# Side-chain changes in a minibinder against cytidine deaminase

The target was cytidine deaminase from Bacteroidota.

Target sequence: MARKKIIKLILNEYAGPEELSDEDQKLLIEAMHAGSHAYSPYSDFPVGAALRLDTGEIIRGNNRENASFPVSICAEHTAVACAGANYPESVITTIAICARKGKDFTDMPVSPCGKCRQVLSEEEDRAGRKIRVILYGKSRIYVIDGIENLLPLRFSSSALRT

Starting binder sequence: GKKSRRRFYYKGKKAEKNPEFLKEFKEYLKKHKLDEKDAKKMFKILASKKYSKKDKKFLEDNKSLKLKLFFFFYRYFDENGDDVDDLFDLFFD

Every structure here, and every verdict on whether a change helped, hurt or preserved binding, was computed rather than measured.

## Y28F

Tyr28, in the binder's second helix, lay against the target's Glu18 and hydrogen-bonded to it. Carrying Y28F, the binder was predicted to bind far more weakly than the starting design, which remained the current lead.

Phe28 made no lasting contact with the target. Phenylalanine is tyrosine without the hydroxyl, so the hydrogen bond was probably what held the ring against the glutamate. A bare ring has little to offer a carboxylate.

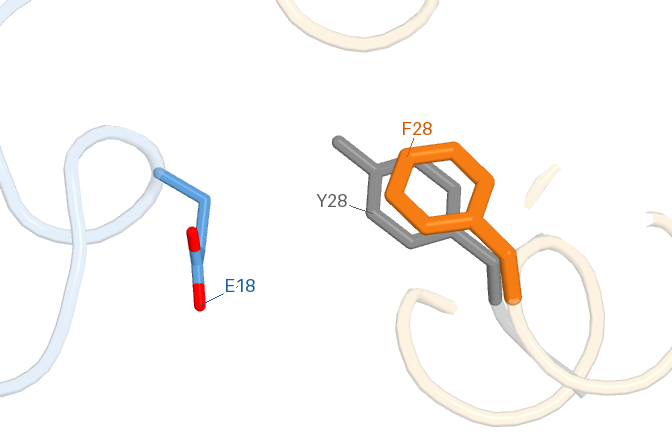
Y28F beside target Glu18, with the old side chain in gray, the new one in orange and the target residue in blue. Throughout, dashed lines are the polar contacts of just the one model drawn; only those that persist from model to model count as bonds in the text.

## F71D

Phe71, in binder helix 5, nestled among the target's Pro17, Gln25, Leu28, Ile29 and Met32. With aspartate in its place, the modelled interface came out worse than that of the current lead.

The binder adopted a different pose, in which Asp71 formed a salt bridge with target Lys138. Burying a carboxylate in a mostly nonpolar patch is costly, and the new ion pair apparently could not repay the lost packing.

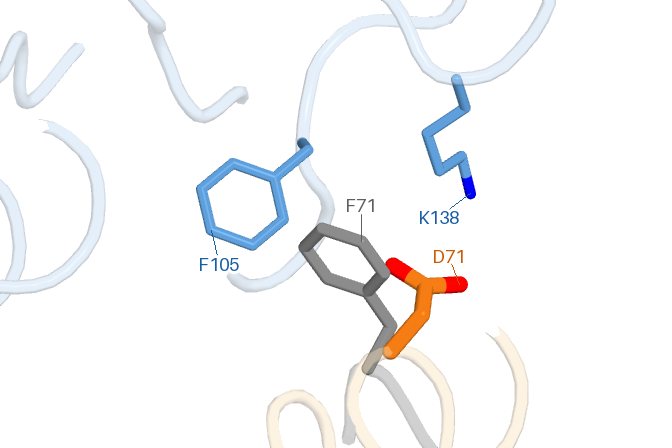
F71D with target Phe105 and Lys138, the old binder superimposed on the new pose.

## D85V

Asp85, in binder helix 6, formed a salt bridge with the target's Arg100. When it became valine, predicted affinity fell steeply.

This candidate could not be placed reliably on the target, so there were no new contacts to interpret. Valine removes the charge, but it is also nonpolar and β-branched, a shape that helices accommodate poorly. This change alone could not separate those effects.

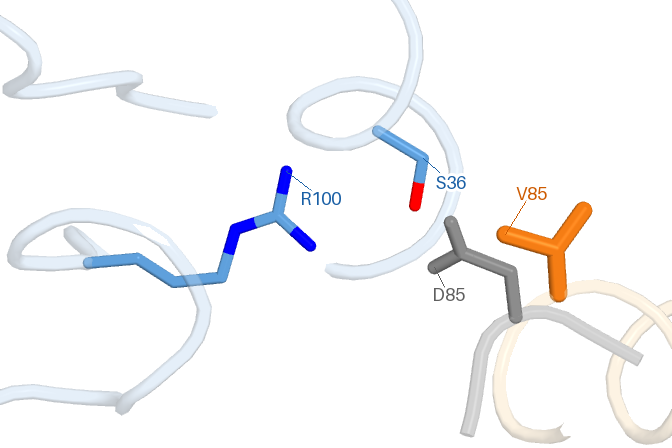
D85V, shown with target Ser36 and Arg100.

## L67M

Leu67, in binder helix 5, rested against the target's Asp22 and Lys26. The L67M candidate was computed to be about as good a binder as the current lead, and it was not carried forward.

Methionine kept those neighbours and also reached target Gln25 and Ile29, while binder Phe71 lost contact with target Met32. The gain and the loss may have cancelled, or the cost of ordering a more flexible side chain may have offset its longer reach.

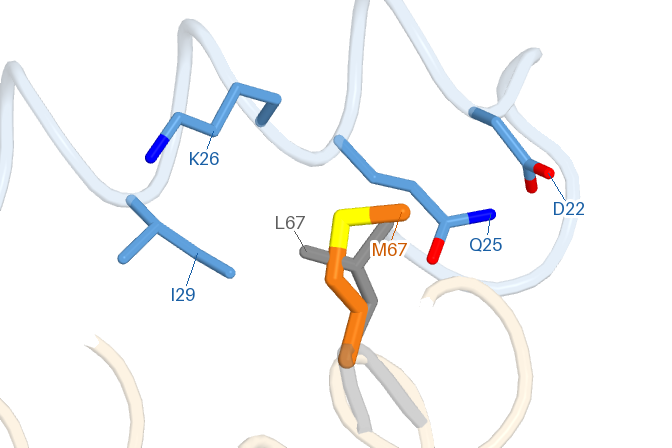
L67M among target Asp22, Gln25, Lys26 and Ile29.

## D85Q

Binder Asp85, the partner of target Arg100, was next replaced by glutamine. In the model, this appeared to leave the binder no better or worse at binding, and the current lead stayed.

Gln85 made no salt bridge and only grazed target His33 and Ser36. The ion pair therefore looked dispensable, and valine's trouble more likely came from its branching or its nonpolar surface. Glutamine is polar and sits comfortably in a helix.

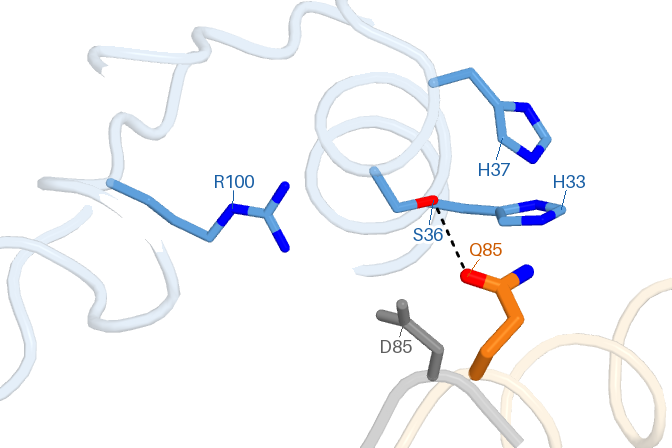
D85Q with target His33, Ser36, His37 and Arg100.

## D83Q

Asp83 sat in a binder loop and had no persistent contact with the target. With D83Q in place, the binder was expected to bind less well than the current lead.

Gln83 did not engage the target either, although binder Tyr74 gained a contact with target Met32. The contacts did not explain the decline. Aspartates often stabilize turns and the starts of helices, so an effect on the binder's own shape was possible.

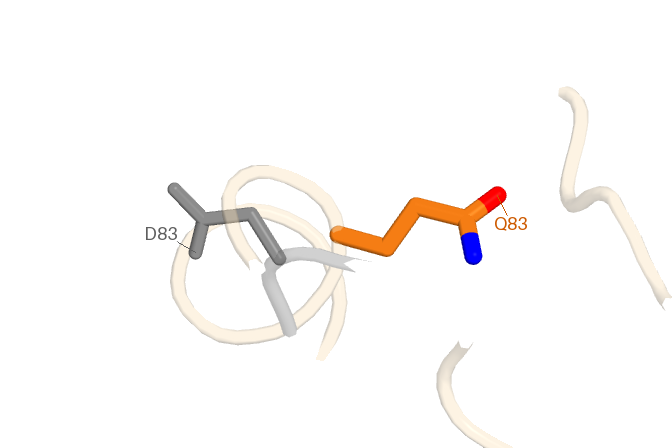
D83Q, with the old binder overlaid on the new pose and no target residue near enough to draw.

## Y28D

This change put aspartate in place of binder Tyr28, whose ring and hydroxyl both met target Glu18. The candidate's computed binding was impaired relative to the current lead.

Asp28 found no regular partner on the target. It was probably too short to span the gap, and its charge would tend to repel the glutamate. Like phenylalanine, it had no side-chain hydrogen bond to donate.

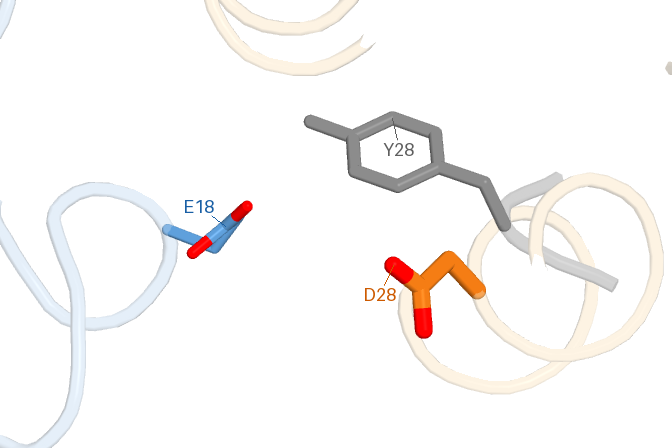
Y28D, shown with target Glu18.

## F71T

Threonine replaced binder Phe71, the ring that covered the target patch around Leu28, Ile29 and Met32. The predicted interface was poorer than the current lead's.

Again the binder settled differently, now with Thr71 against target Phe105. Since a neutral residue and a charged one had both altered the pose, the shared cause was probably the loss of a large hydrophobic anchor.

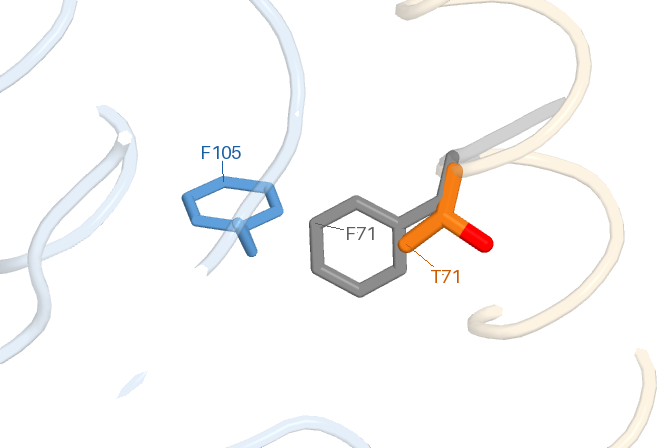
F71T with target Phe105, the old binder superimposed on the new pose.

## K63Y

Lys63, in binder helix 5, made no sustained contact with the target. When it became tyrosine, predicted affinity climbed, and this candidate became the current lead.

Tyr63 just brushed target Asp22 and Lys26, and binder Phe92 now also leaned on that lysine. The ring may have helped close off the edge of the interface, and removing a positive charge near target Lys26 may have helped too. With such light contacts, either explanation was tentative.

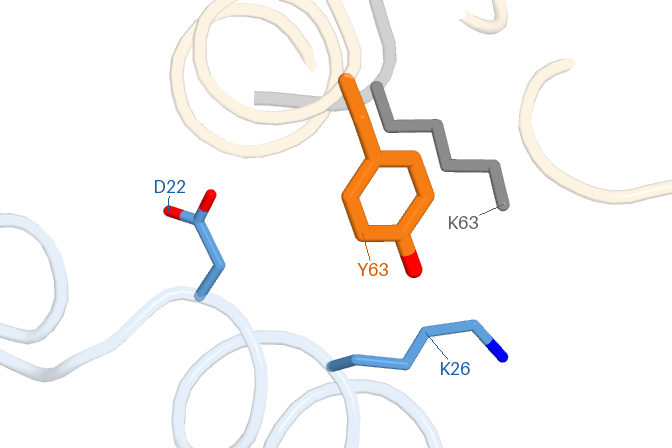
K63Y beside target Asp22 and Lys26.

## F70L

Phe70, in binder helix 5, pressed against the target's Ile29. The F70L candidate was predicted to be a far worse binder than the current lead, which now carried Tyr63.

No trustworthy arrangement of the complex emerged. Leucine is hydrophobic and favors helices, so I suspect the ring's size and flat shape mattered, either against the target or within the binder's own fold.

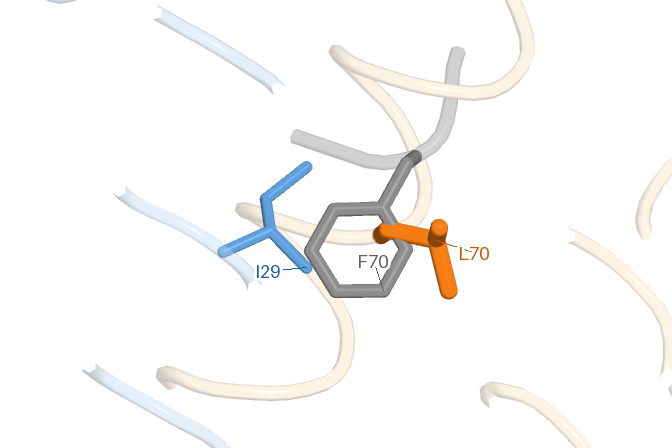
F70L, shown with target Ile29.

## L67F

In the current lead, binder Leu67 touched target Asp22, Gln25 and Lys26. In the model, phenylalanine here appeared to leave the binder worse at binding.

Phe67 contacted target Gln25, Lys26 and Ile29, and its surroundings rearranged. Binder Lys68 traded its packing against target Glu18 for a salt bridge to target Asp22, binder Phe70 reached target Met32, and binder Asp78 paired with target Lys138. Meanwhile the binder's Phe71 and Phe92 lost target Met32 and Lys26, respectively. Flexible methionine had been tolerated here, so the rigid ring probably crowded its neighbours.

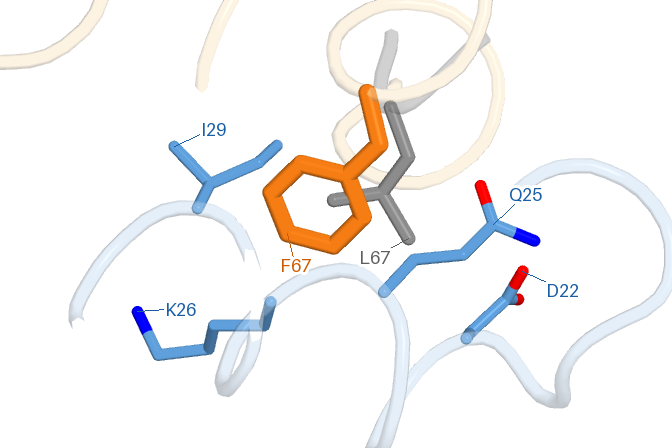
L67F among target Asp22, Gln25, Lys26 and Ile29.

## Y28H

Histidine took the place of binder Tyr28, the hydrogen-bond donor to target Glu18. With Y28H in place, the binder was expected to hold the target less well than the current lead.

His28 still lay against the glutamate but made no hydrogen bond, and binder Lys68 gained a salt bridge to target Asp22. Histidine can donate a hydrogen bond but presumably lacked the reach. Phenylalanine, aspartate and histidine had all lost this bond, and all had fared worse.

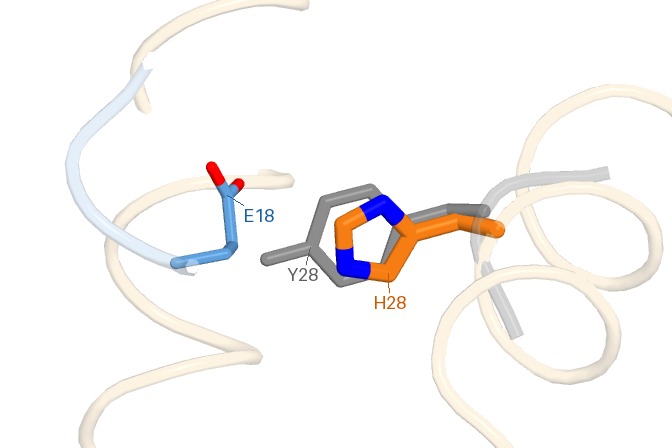
Y28H beside target Glu18.

## F92L

Phe92, near the binder's C terminus in helix 6, rested on target Lys26 and Ile29. Carrying F92L, the binder improved in predicted binding and became the current lead, now with both K63Y and F92L.

Leu92 kept target Ile29, gave up Lys26 and picked up Glu30 and His33. The smaller side chain seemed to fit better between turns of the target helix, a little further along than the ring had sat.

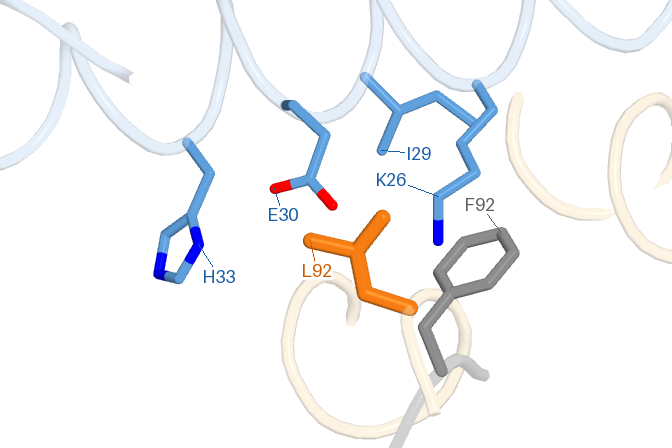
F92L with target Lys26, Ile29, Glu30 and His33.

## K68P

Binder Lys68, within helix 5, lay against target Glu18 in the current lead. With proline there, the computed interface was far worse.

The binder no longer had a well-defined position on the target. Proline lacks the backbone amide hydrogen that a helix needs, and it probably distorted the segment carrying the binder's Leu67, Phe70 and Phe71.

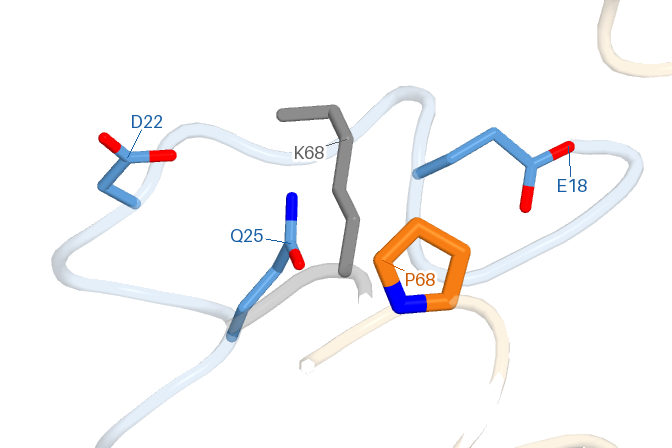
K68P, shown with target Glu18, Asp22 and Gln25.

## Y63L

Binder Tyr63 made only a glancing contact with target Lys26. When it became leucine, predicted affinity slipped below that of the current lead.

Leu63 had no stable contact with the target. Leucine is uncharged too, so tyrosine's earlier benefit probably went beyond removing lysine's charge, and may have depended on the ring's reach or its hydroxyl.

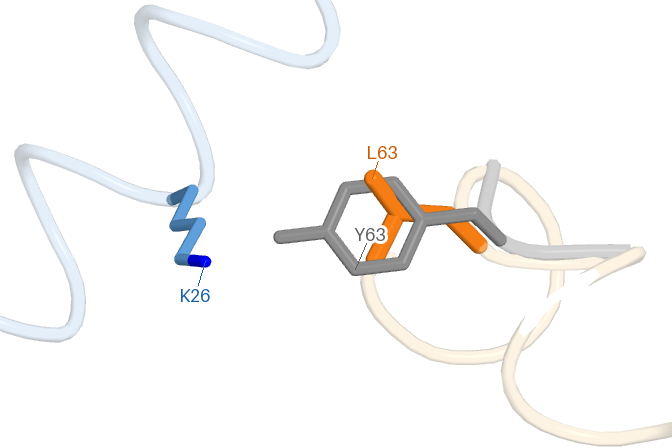
Y63L, shown with target Lys26.

## D78V

Asp78, in binder helix 5, sat close to another negative charge, the target's Asp104. The D78V candidate was modelled as a worse binder than the current lead.

Val78 only skimmed target Lys103, and the salt bridge between binder Arg75 and target Glu18 disappeared. Any relief from repulsion was apparently outweighed, perhaps because a β-branched residue disturbed the helix a turn away from the arginine.

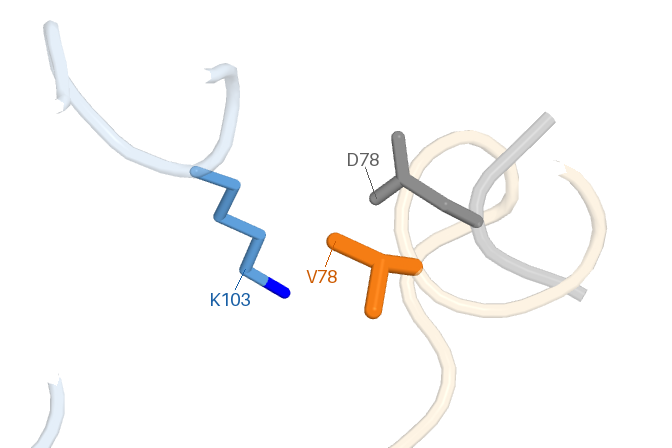
D78V beside target Lys103.

## R75H

This change replaced binder Arg75 itself, the helix 5 residue paired with target Glu18. In the model, histidine appeared to leave binding weaker than in the current lead.

His75 held no consistent contact with the target. Shorter and mostly uncharged at neutral pH, it was probably unable to stand in for arginine. This agreed with D78V, where the same salt bridge had been lost indirectly.

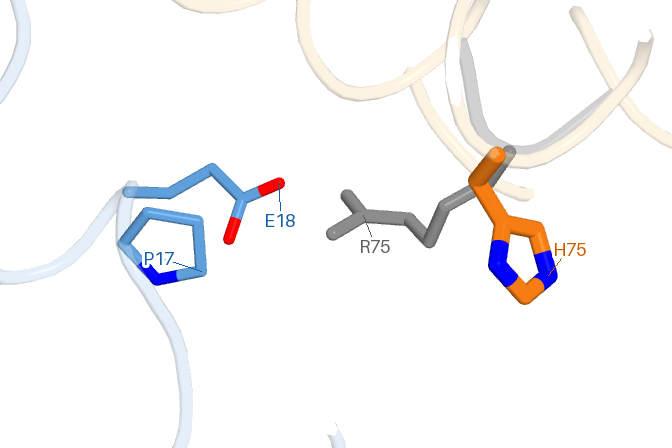
R75H with target Pro17 and Glu18.

## F70L on the K63Y/F92L background

Binder Phe70, still against target Ile29, was again changed to leucine, this time with Leu92 present. With F70L in place, the binder was expected to bind far worse than the current lead.

Here the complex could be interpreted. Leu70 still touched target Ile29, and binder Tyr74 gained target Met32, but binder Arg75 lost its salt bridge to target Glu18 and binder Leu92 lost target Glu30. Losses so far apart suggested that the ring helped seat helices 5 and 6 together on the target.

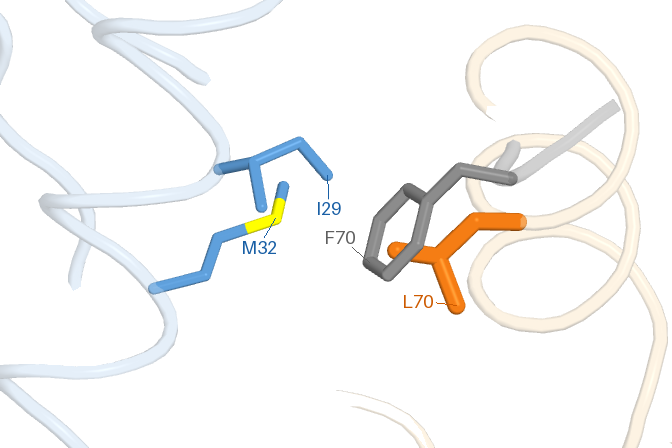
F70L with target Ile29 and Met32.

## K63Y/F92L and what the target wants

The best design overall carried K63Y/F92L. It was predicted to bind far better than the starting design, and its interface was modelled with confidence.

Final binder sequence: GKKSRRRFYYKGKKAEKNPEFLKEFKEYLKKHKLDEKDAKKMFKILASKKYSKKDKKFLEDNYSLKLKLFFFFYRYFDENGDDVDDLFDLFLD

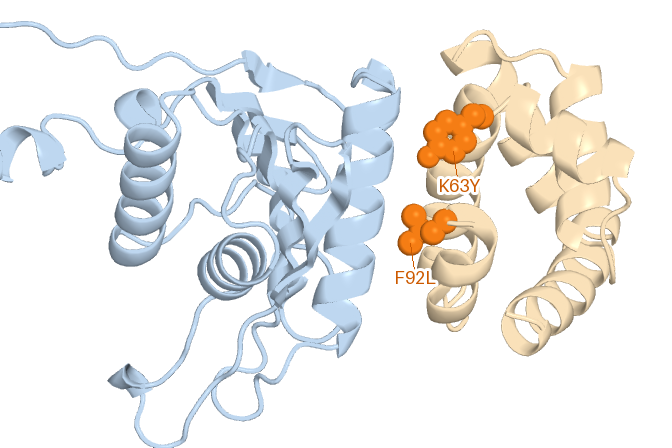
The whole final complex, with the target in pale blue, the binder in pale orange and the side chains changed by K63Y/F92L as orange spheres.

The predictions favored a hydrophobic face against the target helix bearing Ile29 and Met32. On the binder, that meant aromatic rings at 70 and 71, leucine over phenylalanine at 92, leucine or methionine at 67, and tyrosine at the rim position 63. Binder Phe88 lay against the same helix and binder Tyr74 against target Phe105, but neither was varied.

The main polar anchor appeared to be target Glu18, which was best served by a long hydrogen-bond donor, tyrosine, at binder position 28 and a long cation, arginine, at 75. Binder position 85 accepted either polar aspartate or glutamine, and its salt bridge to target Arg100 was absent from the final interface.

The predictions disfavored small polar residues at binder position 71, leucine at 70, a bulky ring at 67, proline at 68, valine at the helical positions 78 and 85, and glutamine in place of the loop's Asp83.